The surface covered by this nanobody lay mostly along one helix of its target, an HTH hxlR-type domain-containing protein from Hymenobacter. That helix offered glutamates, a hydrophobic stretch and glutamines, with a second helix and a loop alongside.

The target sequence was: MTNSDLTSCAQTMHALRHALLVVNGKWKLQIIVALQTGTRHFRGLERSVPGISTKVLAKELKELEAHQFIVRTVSPGPPVVVDYQLLPYARSLDPVIEVLEAWGLQHQQRLDSLSGLPTHVRLP

The starting nanobody was: QLQLVESGGGLVQAGGSLRLSCTASGSTGLMGWFRQGPGKEREFVAVITSDGANQYYVDSVKGRFTISRDNAKNTLYLQMNSLKSEDTAVYYCAAKPLRGGPVEYWGKGTRVTVSS

In silico complex, binder last:
Amino acid sequence: MTNSDLTSCAQTMHALRHALLVVNGKWKLQIIVALQTGTRHFRGLERSVPGISTKVLAKELKELEAHQFIVRTVSPGPPVVVDYQLLPYARSLDPVIEVLEAWGLQHQQRLDSLSGLPTHVRLP
Amino acid sequence: QLQLVESGGGLVQAGGSLRLSCTASGSTGLMGWFRQGPGKEREFVAVITSDGANQYYVDSVKGRFTISRDNAKNTLYLQMNSLKSEDTAVYYCAAKPLRGGPVEYWGKGTRVTVSS
């Protein structure tokens, strides 16, 4: 392994580590996708991401805000309204989400074939 | 609302070829083909990313089917070679809008019948 190879390997690991700050876990990308469709409120996000608990959703939103992928806006009054919105930079994840979904469809088919179950289409 | 129209289905003898097309009414993101055989649930066949760079297939069609797209024409293709009787199905085009999240749209399907 040459010095160039060692530098390239370290750069790859560094880049992957940075990417995993956002894509790590099963919830952050799903929350981003829900926000892309216009869902802006906590309850709407909870309904749009199946299986997520209130506590986990609150934690994941704080992490996404800390990485500056979303902004949380509080409007005073009765009632107090809390909105979550994607920041423009979040659009840079669109190709990543797309490739993950495409690969996930093929991977799901492989898993279904190993279990003997048919491949499923994601339902609305 | 995105509309998808499939064409190219028909009757073909085993070992033959068909090319399916699907034209979308607007720009699309992820696109794919699914199929439903007699008495079976709908199953994944192939998918292609919006820029055409990545394609994935169900194992049973690898090496025989090729998915492609022409974004200038908003058209998705499926070239089906070396067809087998088990490929008999209604083939559906599916697509996501270029922007708009998890909602996908479906065509009405085109029937492919492979006779022995």

Numbering ran sequentially along each chain, without an antibody scheme. Every complex was a computed model, and every binding outcome a prediction drawn from such models.

At the start, binder Leu30, Thr49 and Ser50 gathered around target Glu98, while binder Phe44, Val47, Tyr56 and Val58 covered the helix from Ala102 to Gln109. Each mutant was made from the best design so far, its parent, and compared with it.

The first mutant was Arg99Tyr, in the binder's CDR3 loop, where the arginine had rested against the similarly charged target Arg91. Predicted affinity was essentially unchanged, and the parent stayed. The tyrosine only grazed target Gln36 and Asp94, so any relief from repulsion may have been offset by lost packing.

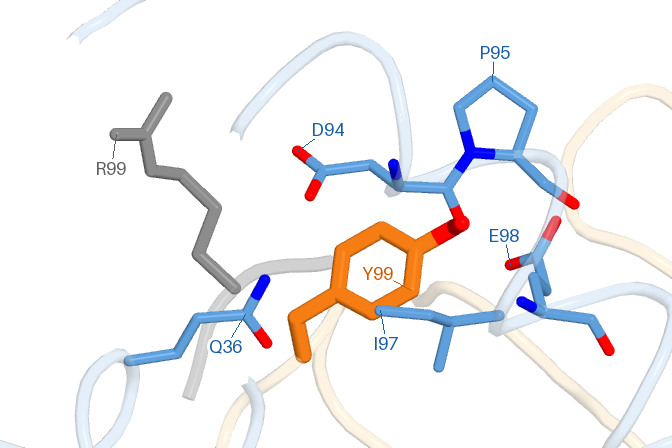
Arg99Tyr, with the old binder laid onto the new pose, showing the old side chain in gray, the new in orange, and target Gln36, Asp94, Pro95, Ile97 and Glu98 in blue. Only one of the repeated predictions is pictured each time, with dashes for its possible hydrogen bonds; the text goes by what most predictions agree on, which may be fewer bonds.

Asn54Gln/Tyr56Glu/Arg99Gln changed that arginine along with Asn54, which had brushed target Val99, and Tyr56, which had lain against target Ala102, Trp103 and Gln106. This mutant ranked far lower and was dropped. It could not be placed reliably on the target. A carboxylate on a largely nonpolar patch was a plausible cause, although the three mutations were not separated.

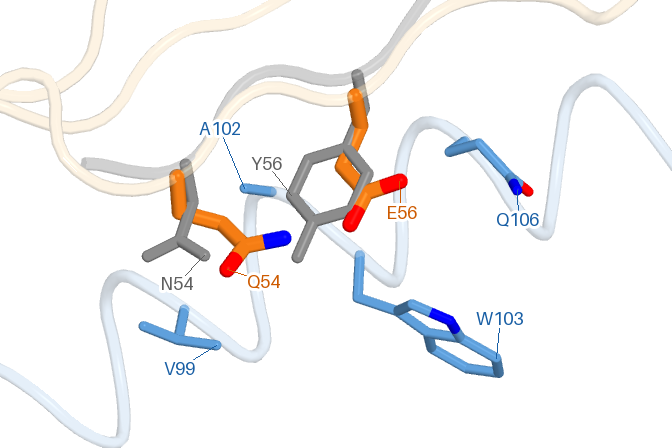
Tyr56Glu and Asn54Gln beside target Val99, Ala102, Trp103 and Gln106.

Pro97Ser replaced a CDR3 proline that had no lasting contact with the target. The mutant ranked about level with the parent and was not kept. Serine found no regular partner either, suggesting that the loop could do without a rigid ring here.

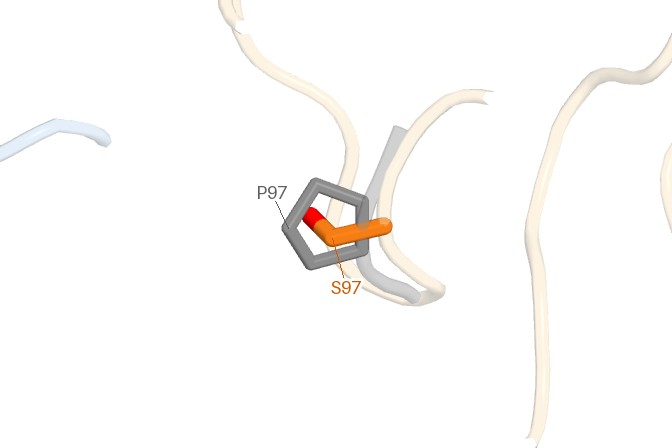
Pro97Ser, with no target residue close enough to be drawn.

With Gly29Asn, a side chain was added where the binder had just skimmed target Glu98. No real change in affinity was expected, and the parent remained. Asparagine made the same glancing contact, and a new hydrogen bond from binder Glu43 to target Gln109 apparently added little.

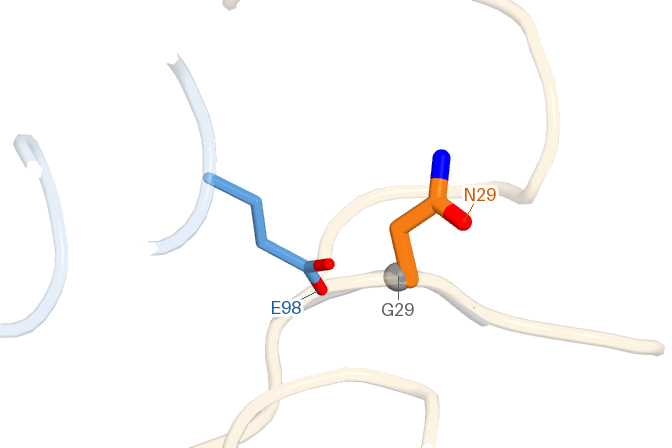
Gly29Asn next to target Glu98.

Next came Thr49Arg/Tyr56Met/Glu104Trp. Thr49 had sat against target Glu98 and Val99, Tyr56 had covered the patch around target Trp103, and Glu104 had formed a salt bridge with target Arg122. The combination was predicted to bind far more weakly and was discarded. No dependable binding arrangement emerged. Crowding by the arginine, loss of the tyrosine ring or loss of the ion pair could each have contributed.

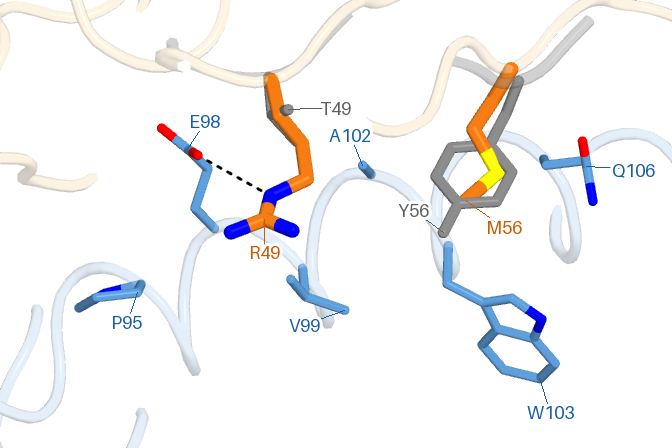
Tyr56Met and Thr49Arg with target Pro95, Glu98, Val99, Ala102, Trp103 and Gln106.

Lys96Arg exchanged one positive residue for another. The lysine had leaned on target Glu101 and formed a salt bridge with it, close to the like charge of target Arg122. The mutation was expected to enhance affinity, and this mutant became the parent. Arginine kept the salt bridge without the close approach to Arg122. The backbone of binder Gly101 also gained a hydrogen bond to target Gln36, and binder Pro102 moved from target Thr37 to Ala34. The benefit may thus have come from reseating the loop as much as from the side chain itself.

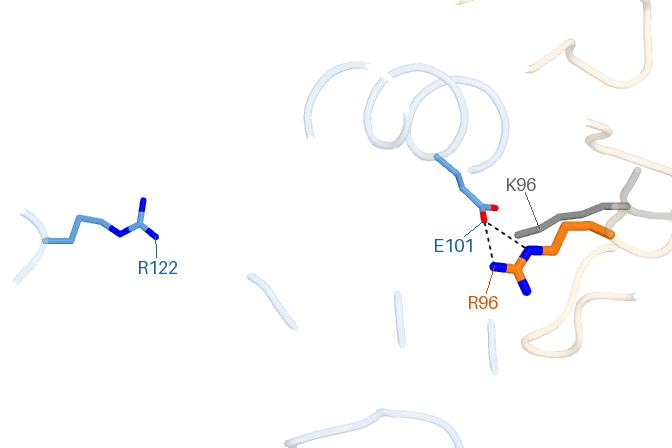
Lys96Arg with target Glu101 and Arg122.

On that parent, Arg99Gly removed the side chain lying near target Arg91. It ranked lower and was set aside. Glycine made only faint contact with target Gln36, Arg91 and Asp94, and binder Pro102 slid back from target Ala34 to Thr37. In this background, added loop flexibility perhaps cost more than removing the repulsion saved.

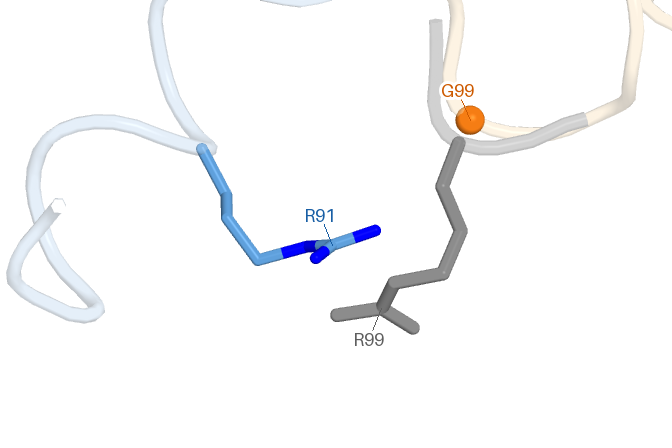
Arg99Gly near target Arg91.

Tyr56Ser took away the ring that had covered target Ala102, Trp103 and Gln106. Binding was predicted to be weaker, so tyrosine stayed. Serine hydrogen-bonded to the backbone of target Ala102 and still touched that residue and Gln106, but no longer reached Trp103. Binder Leu30 lost its hydrogen bond to target Glu98 and its contact with Ala102, and binder Pro102 returned to target Thr37. A small polar group seemed a poor substitute for a broad aromatic surface.

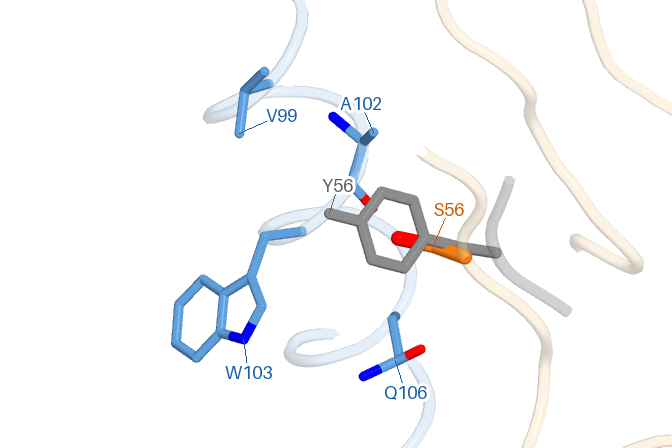
Tyr56Ser facing target Val99, Ala102, Trp103 and Gln106.

In Pro102Leu, the proline resting on target Ala34 gave way to a larger hydrophobic residue. The mutant ranked below the parent and went no further. Leucine reached target Val33 and Thr37, but the binder shifted and its Gly101 lost the hydrogen bond to target Gln36. Proline's compact shape and constrained backbone probably mattered more than extra nonpolar surface.

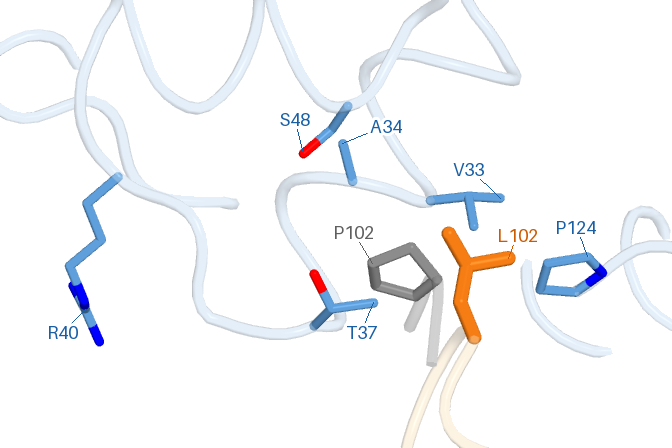
Pro102Leu among target Val33, Ala34, Thr37, Arg40, Ser48 and Pro124.

Gly101Thr put a branched side chain on the residue whose backbone bonded to target Gln36. This was expected to reduce affinity, and glycine was retained. Threonine lay against target Thr37 without that hydrogen bond. Binder Pro102 left target Ala34 for Thr37, and binder Leu30 lost touch with target Ala102. The parent's loop shape may have had no room for a side chain here.

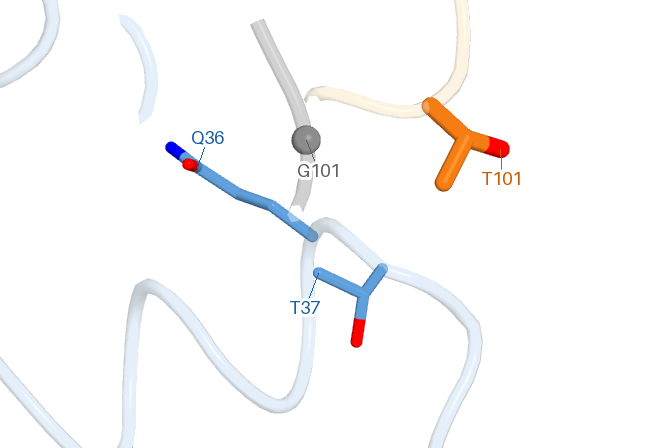
Gly101Thr by target Gln36 and Thr37, with the old binder laid onto the new pose.

Arg99Asp reversed the charge that had sat close to the positive target Arg91. The mutant was predicted to bind more weakly and was not taken forward. Aspartate scarcely reached Arg91 and formed no salt bridge. The binder shifted, losing its hydrogen bond to target Gln36 and trading contact with Ala34 for Thr37. An opposite charge was apparently of little use without the geometry to pair it.

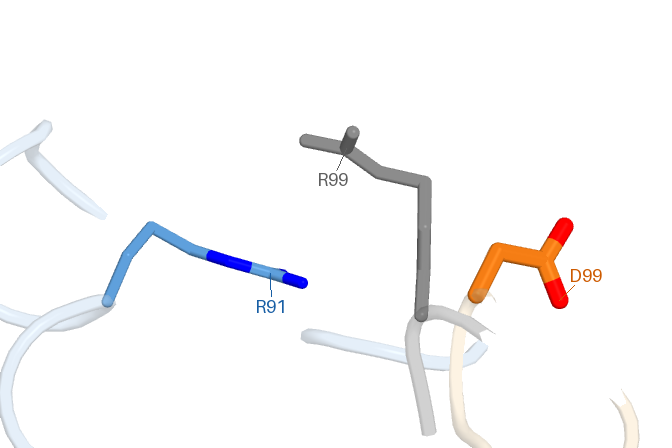
Arg99Asp beside target Arg91.

Gly101Tyr placed an aromatic ring at the glycine that bonded to target Gln36. It ranked lower, leaving the parent in place. The ring merely brushed target Thr37, the hydrogen bond disappeared, and the binder moved, with its Pro102 again going from target Ala34 to Thr37. Together with the threonine mutant, this suggested a need for glycine's small size or backbone freedom.

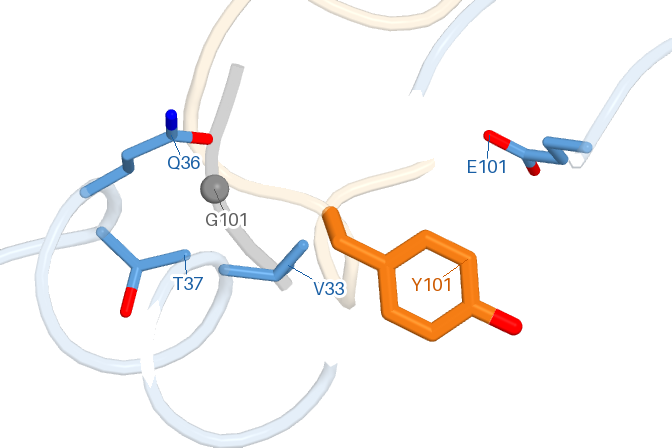
Gly101Tyr with target Val33, Gln36, Thr37 and Glu101.

Gln55Met/Arg96Lys/Val103Thr changed the arginine paired with target Glu101, plus two residues without persistent target contacts. Together the mutations were expected to reduce affinity, and none was kept. Met55 and Thr103 found no steady partners, and lysine preserved the salt bridge. However, binder Glu104 came near the like-charged target Glu101, and binder Pro102 went back to target Thr37. This fitted a reversal of the earlier gain at position 96, though the other mutations could have shared responsibility.

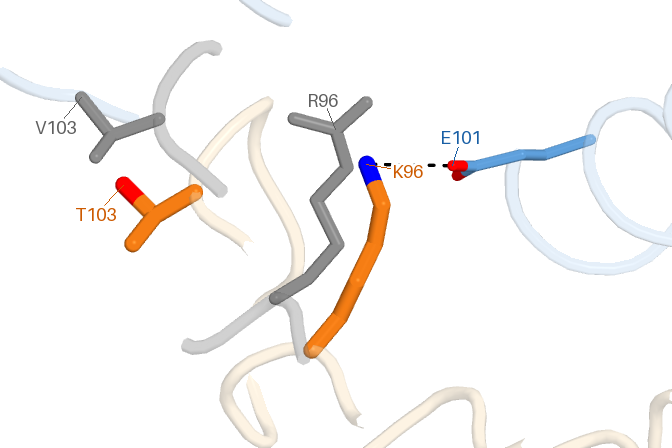
Arg96Lys and Val103Thr with target Glu101.

Leu30Trp enlarged a CDR1 residue that had touched target Glu98, Glu101 and Ala102 while hydrogen-bonding to Glu98 through its backbone. The mutant was predicted to bind more tightly and became the parent. Tryptophan kept both interactions with target Glu98, reached Leu105 and hydrogen-bonded to Glu101. Elsewhere, the backbone of binder Phe44 gained a hydrogen bond to target Gln109, and binder Arg96 gained one to target Gln36. An indole, with its broad nonpolar face and NH donor, probably suited a spot where leucine and glutamate lay a helical turn apart.

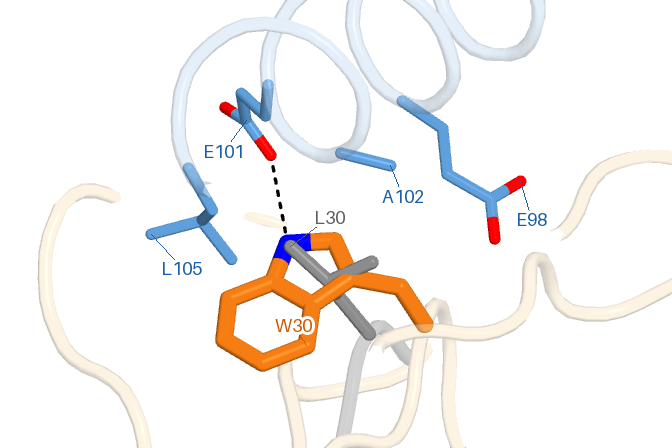
Leu30Trp against target Glu98, Glu101, Ala102 and Leu105.

Arg96Lys/Leu98Lys/Arg99Gly followed. In the Trp30 parent, Arg96 had engaged target Gln36 and Glu101, and Leu98 had no stable contact. Arg99 had a backbone hydrogen bond to target Arg91, despite their like charges. This mutant ranked higher, and all three mutations were carried forward. Lys96 kept only the salt bridge to target Glu101, Lys98 had no regular partner, and Gly99 held the backbone bond without the repulsion.

That relief may have helped, but Arg99Gly alone, and Arg96Lys in other company, had ranked lower before. The difference could have lain in Trp30, in Lys98 or in the combination, so no single mutation could take the credit.

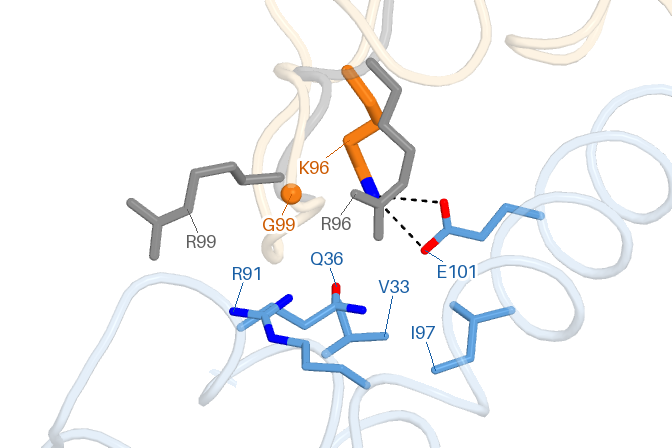
Arg96Lys and Arg99Gly with target Val33, Gln36, Arg91, Ile97 and Glu101.

Trp30Tyr/Val47Ile/Tyr56Leu altered three residues facing the main helix. Trp30 had contacted target Glu98, Glu101 and Leu105, Val47 had met target Ala102 and Leu105, and Tyr56 had covered target Ala102, Trp103 and Gln106. Predicted binding was far weaker, and the parent stood. The mutant had no convincing modeled position on the target. Although each exchange preserved hydrophobic character, together they probably spoiled a close fit of shapes.

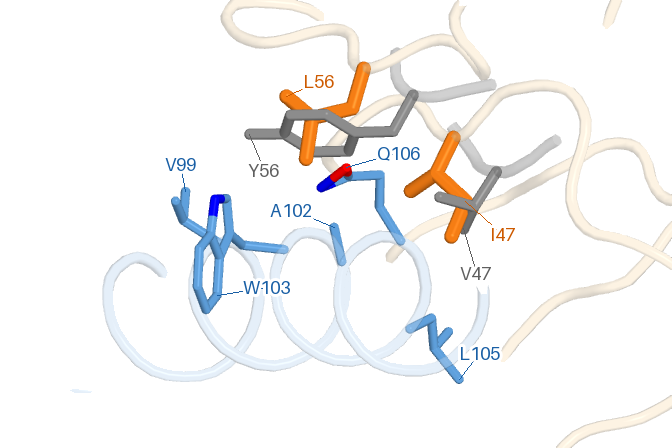
Tyr56Leu and Val47Ile facing target Val99, Ala102, Trp103, Leu105 and Gln106.

Pro102Gly removed the ring that by then nestled against target Val33 and Ala34. The mutation was expected to reduce affinity sharply and was rejected. Glycine retained just a passing contact with target Thr37. It presumably gave up both packing and backbone restraint, whereas leucine had at least supplied a nonpolar side chain.

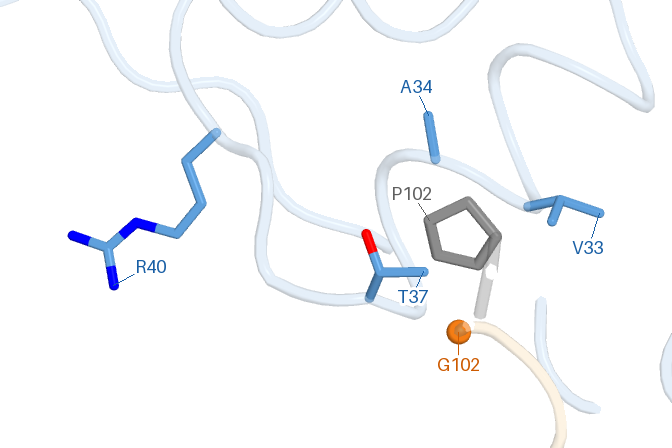
Pro102Gly with target Val33, Ala34, Thr37 and Arg40.

The best design overall was therefore Leu30Trp/Leu98Lys/Arg99Gly, with position 96 back at its original lysine. It ranked far higher than the starting nanobody, and its interface was predicted with confidence.

Its sequence was: QLQLVESGGGLVQAGGSLRLSCTASGSTGWMGWFRQGPGKEREFVAVITSDGANQYYVDSVKGRFTISRDNAKNTLYLQMNSLKSEDTAVYYCAAKPKGGGPVEYWGKGTRVTVSS

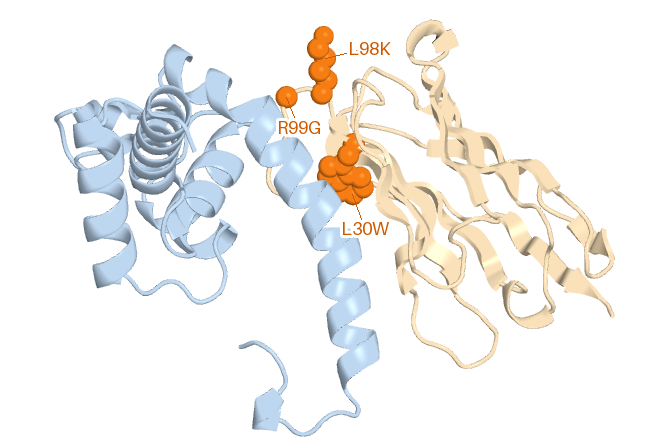
The whole final complex, with the target in pale blue, the binder in pale orange and side chains that differ from the start as orange spheres.

So what did this target want from a binder? Along the main helix, the predictions favored well-fitted aromatic residues: tryptophan at binder position 30, spanning target Glu98, Glu101 and Leu105, and tyrosine at 56, covering target Ala102, Trp103 and Gln106. Binder Phe34, Phe44, Val47 and Val58 supplied nonpolar packing around them, while the small polar Thr49 and Ser50 met target Glu98, though none of these was mutated alone.

In CDR3, the predictions favored a positive residue at 96 to pair with target Glu101, with the choice of lysine or arginine depending on context. They also favored glycine at 101 for its backbone bond to target Gln36, and proline at 102 seated on target Val33 and Ala34. Glycine at 99, bonded to target Arg91, ranked higher only alongside binder Trp30, Lys96 and Lys98.

The models argued against stripping the ring from binder position 56, adding a side chain at 101, replacing the proline at 102, or changing several helix-facing residues at once. They also gave little reason to add an opposite charge near target Arg91 unless the loop could hold it in place.